User: The target is the bacterial toxin CcdB, and the binder is a nanobody. The chosen site is mostly greasy, a helix face rich in leucine and valine beside exposed strand edges, but acidic side chains sit among the nonpolar ones. A binder has to bury oily surface without leaving charges badly matched. Here are the two chains, numbered sequentially along each sequence.
Target, CcdB: MAQFDVYKNVRGGKFSLLLDVQTDLLARLATRVVVPMATVKQYGATPISRLNPIFKIQGARYVLVFQELAAIEANGLGEQVGTLAAHRAELVAALDLLLTGI
Starting nanobody: QVQLVESGGGSVQAGGSLRLSCAASGVTSSIIAMGWFRQAPGKQREFVAAIDRLFDRTYYADSVKGRFTITRDNAKNTMYLQMDSLKPEDTAVYYCNAYVVFRGSPVKKYWGQGTQVTVSS

This is the structural model for those sequences.
Amino acid sequence: MAQFDVYKNVRGGKFSLLLDVQTDLLARLATRVVVPMATVKQYGATPISRLNPIFKIQGARYVLVFQELAAIEANGLGEQVGTLAAHRAELVAALDLLLTGI
Amino acid sequence: QVQLVESGGGSVQAGGSLRLSCAASGVTSSIIAMGWFRQAPGKQREFVAAIDRLFDRTYYADSVKGRFTITRDNAKNTMYLQMDSLKPEDTAVYYCNAYVVFRGSPVKKYWGQGTQVTVSS
Repeated sequence: MAQFDVYKNVRGGKFSLLLDVQTDLLARLATRVVVPMATVKQYGATPISRLNPIFKIQGARYVLVFQELAAIEANGLGEQVGTLAAHRAELVAALDLLLTGI
Repeated sequence: QVQLVESGGGSVQAGGSLRLSCAASGVTSSIIAMGWFRQAPGKQREFVAAIDRLFDRTYYADSVKGRFTITRDNAKNTMYLQMDSLKPEDTAVYYCNAYVVFRGSPVKKYWGQGTQVTVSS
């Protein structure tokens, strides 16, 4: 598992993918810190610019819902379907907005 | 259970320095970010600085860049704000916050009670 790898959510639902943002600094936990992802269609709400960036994964557009960032057990991560490591700048900008409000 | 306690506030003359501390207690899970906000009388609470463990970055409002430095002692779950070259405009109640992740729940934000910083001309 590497930071910014994208996995299927074994529980399903509207958050069908999970972005792993866990660092080695949190490695003492049996859990992973994840940002839930929903397709634009399933999300239903207007994405908040910068906080909810949108990326294409296997042909579908997914909204990253940073305000729902959570810890899950590692067995909640299914098949790896991609990575967002190339988009680190946008992920940082979303966390910036979450933390600073500006 | 999670509690944030600020300390280090007080009164100083313009040009002086203060160091604020924010100690987190009751933490049975991970703190992924901590920060400082401030509120002057009659103004909205405004962002000052933050530090995160996801991207290992520090963040500063433009008004404090170059004068304030945020650091964190991960072993103690304590965050510090070194405030140098203080100005009367920095006078405010300073609040720390922390973003804590729990198993099976969305991230939760906690606030401290605040500590007064007063900068005299």
How do we know whether an edit helps?

Advisor: Only by computation: a model predicts both the structures and how well each mutant binds, and no assay has tested any of it. At the start, binder F55 in CDR2 covers target F4, V92 and L95, while CDR3 pairs its backbone with target L69 and A71.

User: Take I32W with G104M. I32, in CDR1, touches target L69, and G104, in CDR3, shares a backbone-backbone hydrogen bond with target A71. What happens?

Advisor: Predicted binding is far weaker, so the parent sequence stays as it is. Neither new side chain settles into a reliable position. Both are much larger than what they replace, so crowding is a plausible cause, but the pair can't be separated.

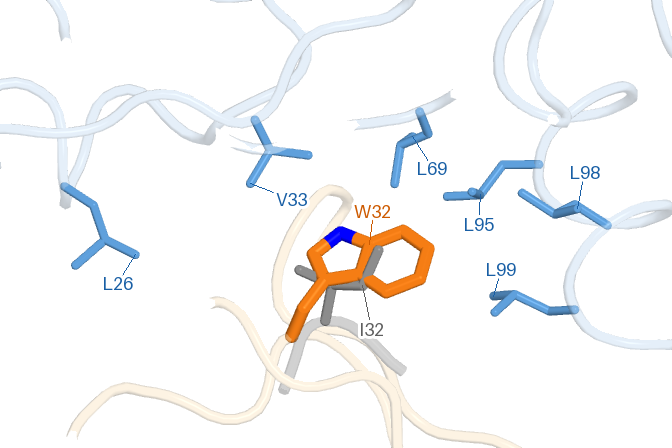
I32W, with the old side chain in gray, the new one in orange and target residues including L69, L95 and L99 in blue. In every panel, a dashed line is a polar contact in that particular model; the text goes by what most predictions agree on, which may be fewer bonds.

User: What about F55Y? F55 lies against target F4, R88, L91, V92 and L95, and its backbone hydrogen-bonds to R88.

Advisor: This mutant is predicted to bind worse, and F55 is kept. Y55 still reaches F4, V92 and L95 and adds Q3, but loses R88 and L91. The added hydroxyl probably suits such an oily surface poorly.

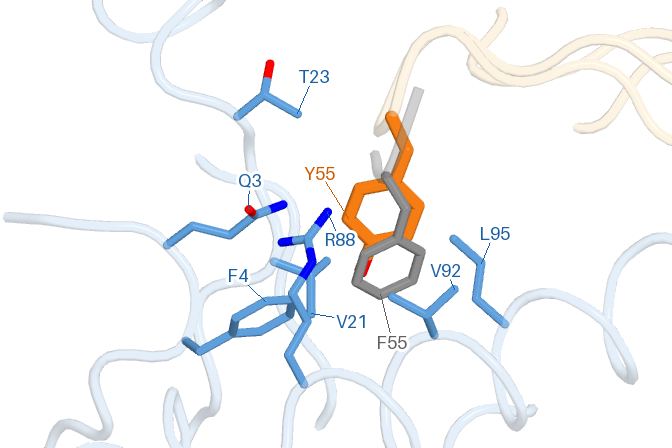
F55Y beside target residues including F4, R88, V92 and L95.

User: And F55H together with Y99R? Y99, in CDR3, touches target L99, and its side chain hydrogen-bonds to the backbone of L98.

Advisor: Predicted binding is greatly reduced, and neither edit is carried forward. The model places neither new residue with confidence. Swapping two aromatic residues for more polar ones likely costs nonpolar contact, though the mutant doesn't show which edit does the harm.

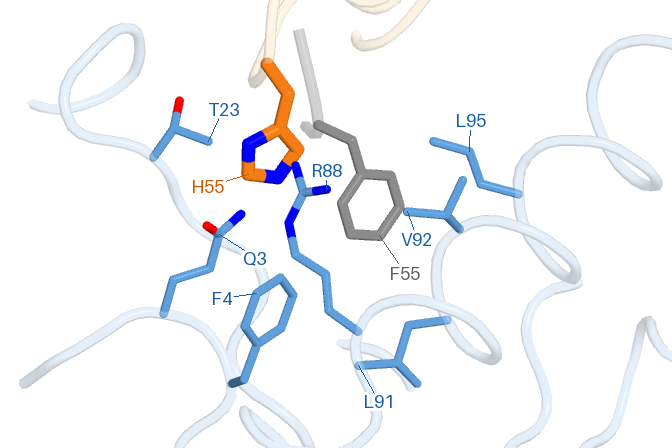
F55H laid onto the earlier design's pose, near target residues including F4, L91, V92 and L95.

User: Now Y59K with R103V. Y59, in CDR2, touches target D96, L99 and T100. R103, in CDR3, touches T31 and forms a salt bridge with E73.

Advisor: Predicted binding is stronger, and both edits enter the parent sequence. K59 forms a salt bridge with D96, while V103 keeps T31 but gives up E73. A positive charge facing D96 is a reasonable explanation, but the two edits arrive together, so the credit stays shared.

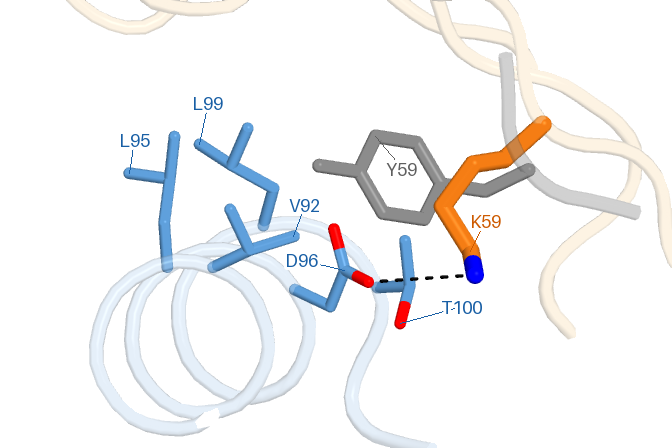
Y59K beside target residues including D96, L99 and T100.

User: Back to position 55, with F55L. In this parent sequence F55 covers target Q3, F4, L91, V92 and L95.

Advisor: The mutant is predicted to bind better, and L55 joins the parent sequence. That is surprising from the contacts: L55 keeps only V92 and L95, and binder D52 now sits close to D96, a pairing of like charges. Leucine does stay nonpolar, but the contacts don't explain the gain.

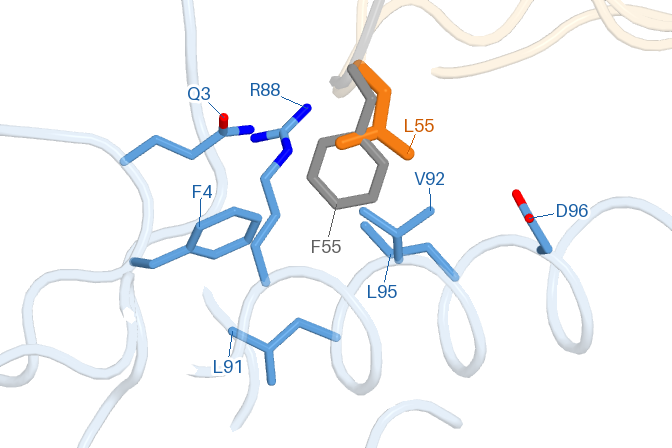
F55L beside target residues including F4, V92, L95 and D96.

User: How does L54V with L55G fare? L54 touches target V21 and V33, and its backbone hydrogen-bonds to Q3. L55 rests on V92 and L95.

Advisor: Much worse: predicted binding drops sharply, and both leucines stay. Neither new residue holds a steady contact with the target. Glycine has no side chain to cover the oily patch, which probably hurts, but V54 changes at the same time.

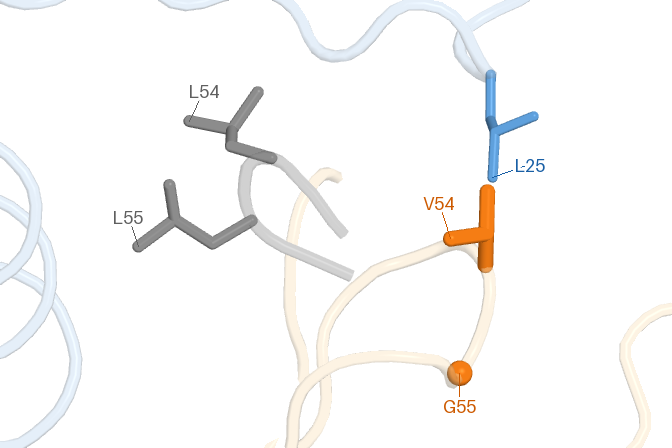
L54V and L55G, with the old binder laid onto the new pose, near target L25.

User: F102M, then. F102 is in CDR3 and only grazes target A71.

Advisor: Predicted binding is essentially unchanged, and the parent sequence keeps F102. M102 grazes A71 just as lightly. One nonpolar side chain replaces another where there is little contact to lose.

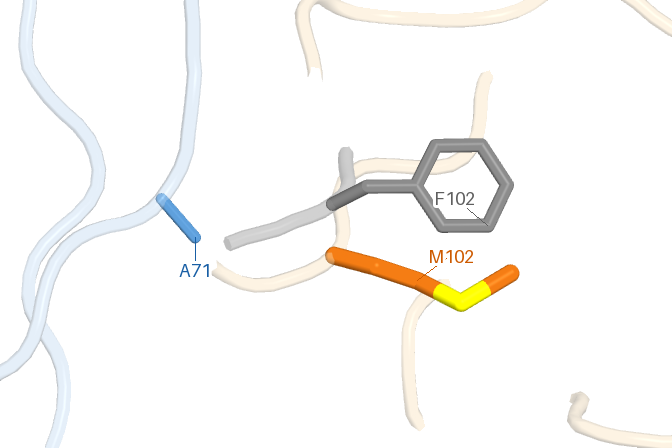
F102M beside target A71.

User: Does adding Y99H to F102M change that? Y99 touches target L99, and its side chain hydrogen-bonds to the backbone of L98 and L99.

Advisor: Hardly: predicted binding is about level with the parent sequence, which stands. H99 still touches L99 but loses those hydrogen bonds, and M102 again only skims A71. Elsewhere, K59 gains I102 and L54 loses V21, so gains and losses may roughly cancel.

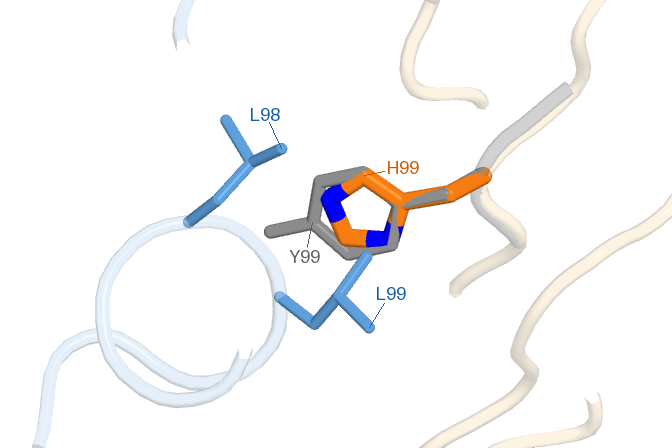
Y99H beside target L98 and L99.

User: What if phenylalanine returns, as L55F with R53L? L55 touches target V92 and L95, while R53, also in CDR2, lies at the margin near T23 and L25.

Advisor: No clear difference is predicted, so L55 and R53 remain. F55 regains Q3, F4 and L91, while L53 stays marginal, near T23. The wider contact brings no predicted benefit here, and with two edits at once the mutant can't say whether one offsets the other.

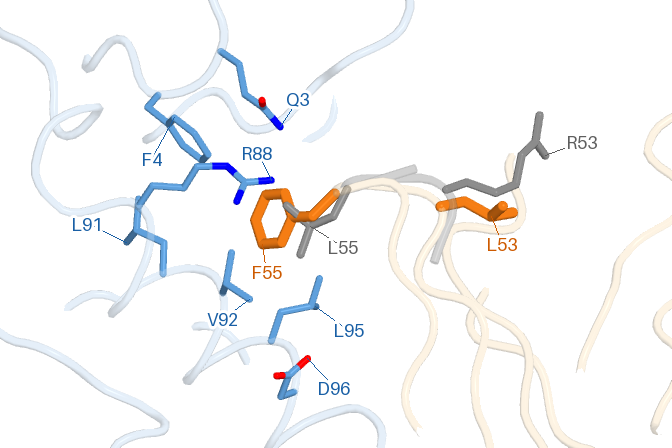
L55F and R53L beside target residues including F4, L91, V92 and L95.

User: Next, R57L with V101Y. R57, in CDR2, forms a salt bridge with target D96. V101, in CDR3, touches V33, A70 and A71.

Advisor: This mutant is predicted to bind far worse, and both edits are dropped. Neither new residue has a dependable placement. Leucine can't replace the charge pairing with D96, and tyrosine is much bulkier than valine; either could be responsible.

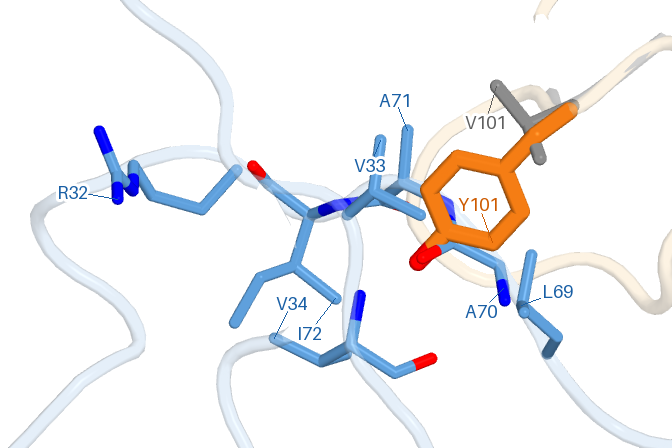
V101Y laid onto the earlier design's pose, near target residues including V33, A70 and A71.

User: And D52N with Y99H? D52, in CDR2, touches target L99 but sits near D96 with the same charge. Y99 has the contacts described before.

Advisor: Predicted binding is improved, and the parent sequence takes both edits. N52 keeps L99, and H99 keeps L99 without the hydrogen bonds. Removing a negative charge beside D96 is the likeliest help, especially as Y99H with F102M gives no gain, but neither edit is tested alone.

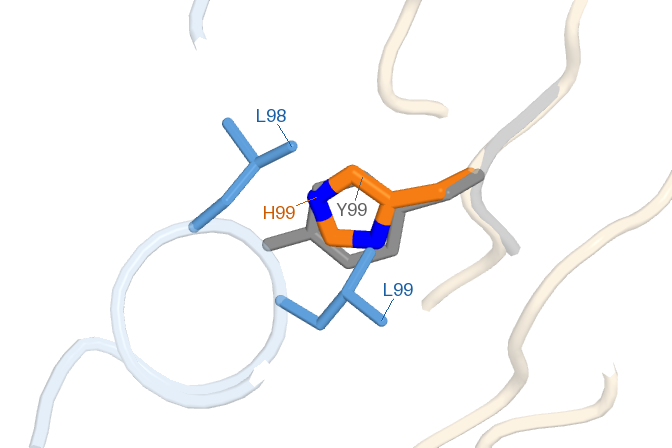
Y99H, the CDR3 edit of this pair, beside target L98 and L99.

User: Would a larger residue do more there, as N52F? N52 touches only L99.

Advisor: Predicted binding is weaker, so N52 stays. F52 touches D96, L99 and T100, more of the target than before. The contacts therefore don't explain the loss, though a greasy ring beside charged D96 may be a poor match.

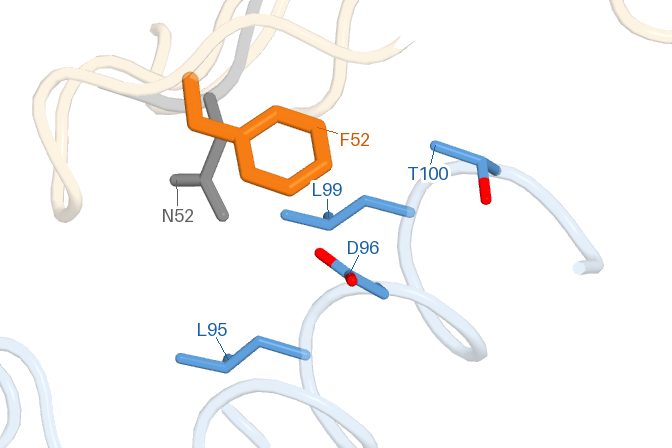
N52F beside target L95, D96, L99 and T100.

User: L54F next. L54 touches target V33, and its backbone hydrogen-bonds to Q3.

Advisor: The predicted loss is large, and L54 is retained. Yet F54 shows the same contact with V33 and the same backbone bond to Q3. Nothing in the contacts accounts for the drop; the ring's extra bulk is only a possible cause.

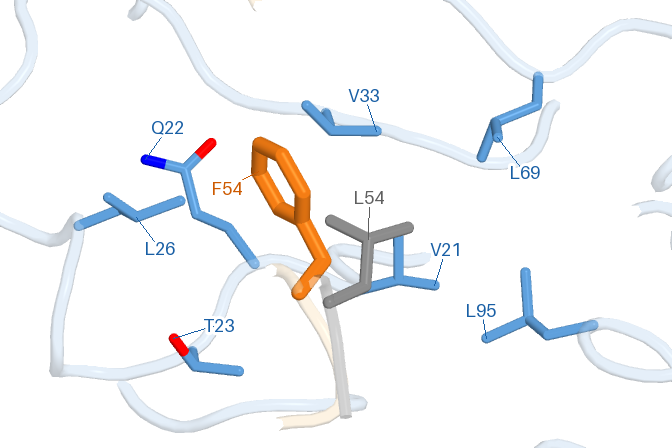
L54F near target residues including V21, V33, L69 and L95.

User: How about V101I with P106R? V101 touches target V33, A70 and A71, and P106, in CDR3, touches E68.

Advisor: It is predicted to bind worse, and neither edit is kept. I101 holds the same three contacts, and R106 even adds a salt bridge with E68. So a new charge pair doesn't guarantee a gain, and the contacts leave this result unexplained.

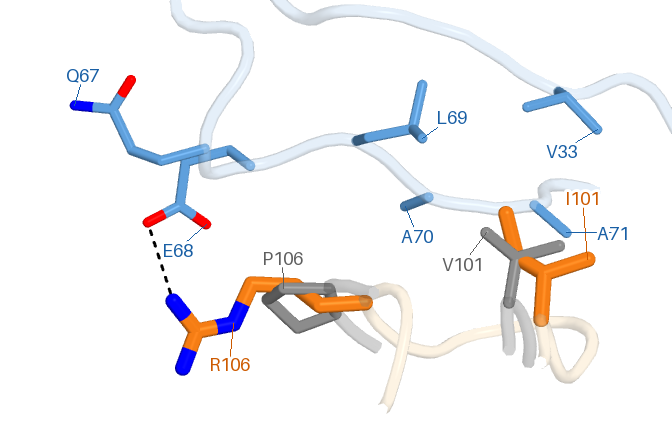
V101I and P106R near target residues including V33, E68, A70 and A71.

User: Then P106L alone, with P106 still touching E68?

Advisor: Predicted binding is reduced again, and the proline stays. L106 still touches E68, and neighboring S105 gains a backbone-backbone hydrogen bond with A71. But V101 loses V33 and A70, and N52 loses L99, and those losses may outweigh the gain.

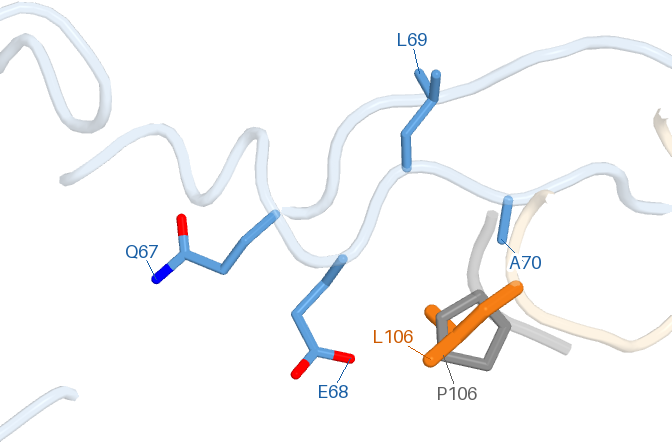
P106L near target Q67, E68, L69 and A70.

User: And D56K? D56, in CDR2, barely reaches target L25.

Advisor: Predicted binding is much the same, and D56 stays in the parent sequence. K56 touches L25 more firmly, and V101 gains L69. L25 is nonpolar, so it offers lysine's charge no partner.

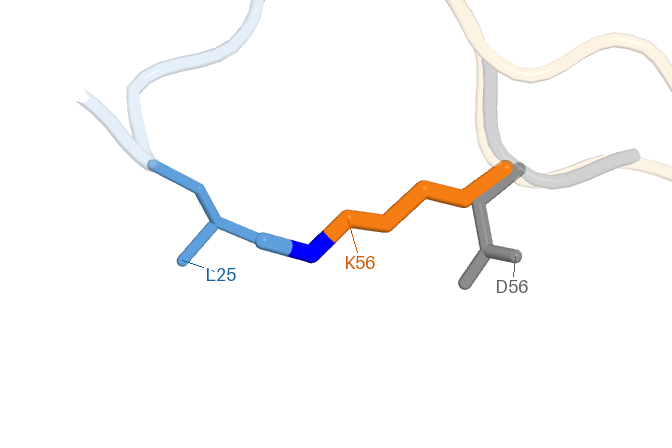
D56K beside target L25.

User: Where does that leave the design, and what does this target want?

Advisor: The final sequence carries D52N, F55L, Y59K, Y99H and R103V, and its predicted binding is far stronger than the starting nanobody's.
Final nanobody: QVQLVESGGGSVQAGGSLRLSCAASGVTSSIIAMGWFRQAPGKQREFVAAINRLLDRTKYADSVKGRFTITRDNAKNTMYLQMDSLKPEDTAVYYCNAHVVFVGSPVKKYWGQGTQVTVSS

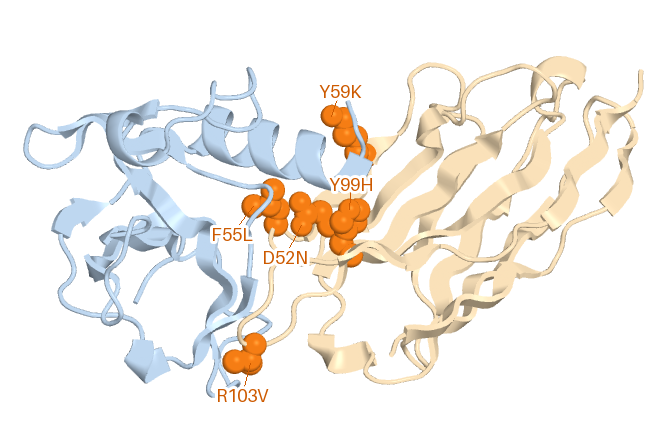
The whole final complex, with the target in pale blue, the binder in pale orange and the changed side chains as orange spheres.

The predictions favor a nonpolar side chain at 55, against V92 and L95. Leucine does better than phenylalanine in the direct swap, though phenylalanine returning with R53L makes no difference, and tyrosine does worse. Position 54 should stay leucine, since phenylalanine there is costly.

Near D96, the predictions favor positive charge: K59 and R57 both form salt bridges with it, though neither is tested alone. Position 52 suits small, uncharged asparagine better than phenylalanine, and avoiding a negative charge there looks wise. Position 99 accepts histidine in contact with L99, while arginine appears only in a failed pair.

In CDR3, the safest course is to keep V101 and P106, along with the backbone bonds from G104 to A71 and V107 to L69. Large residues at 32, 101 and 104 appear only in poor pairs, so caution there is sensible but unproven. Positions 56 and 102 tolerate change with little predicted effect. Above all, more contacts or an extra salt bridge do not by themselves mean stronger predicted binding.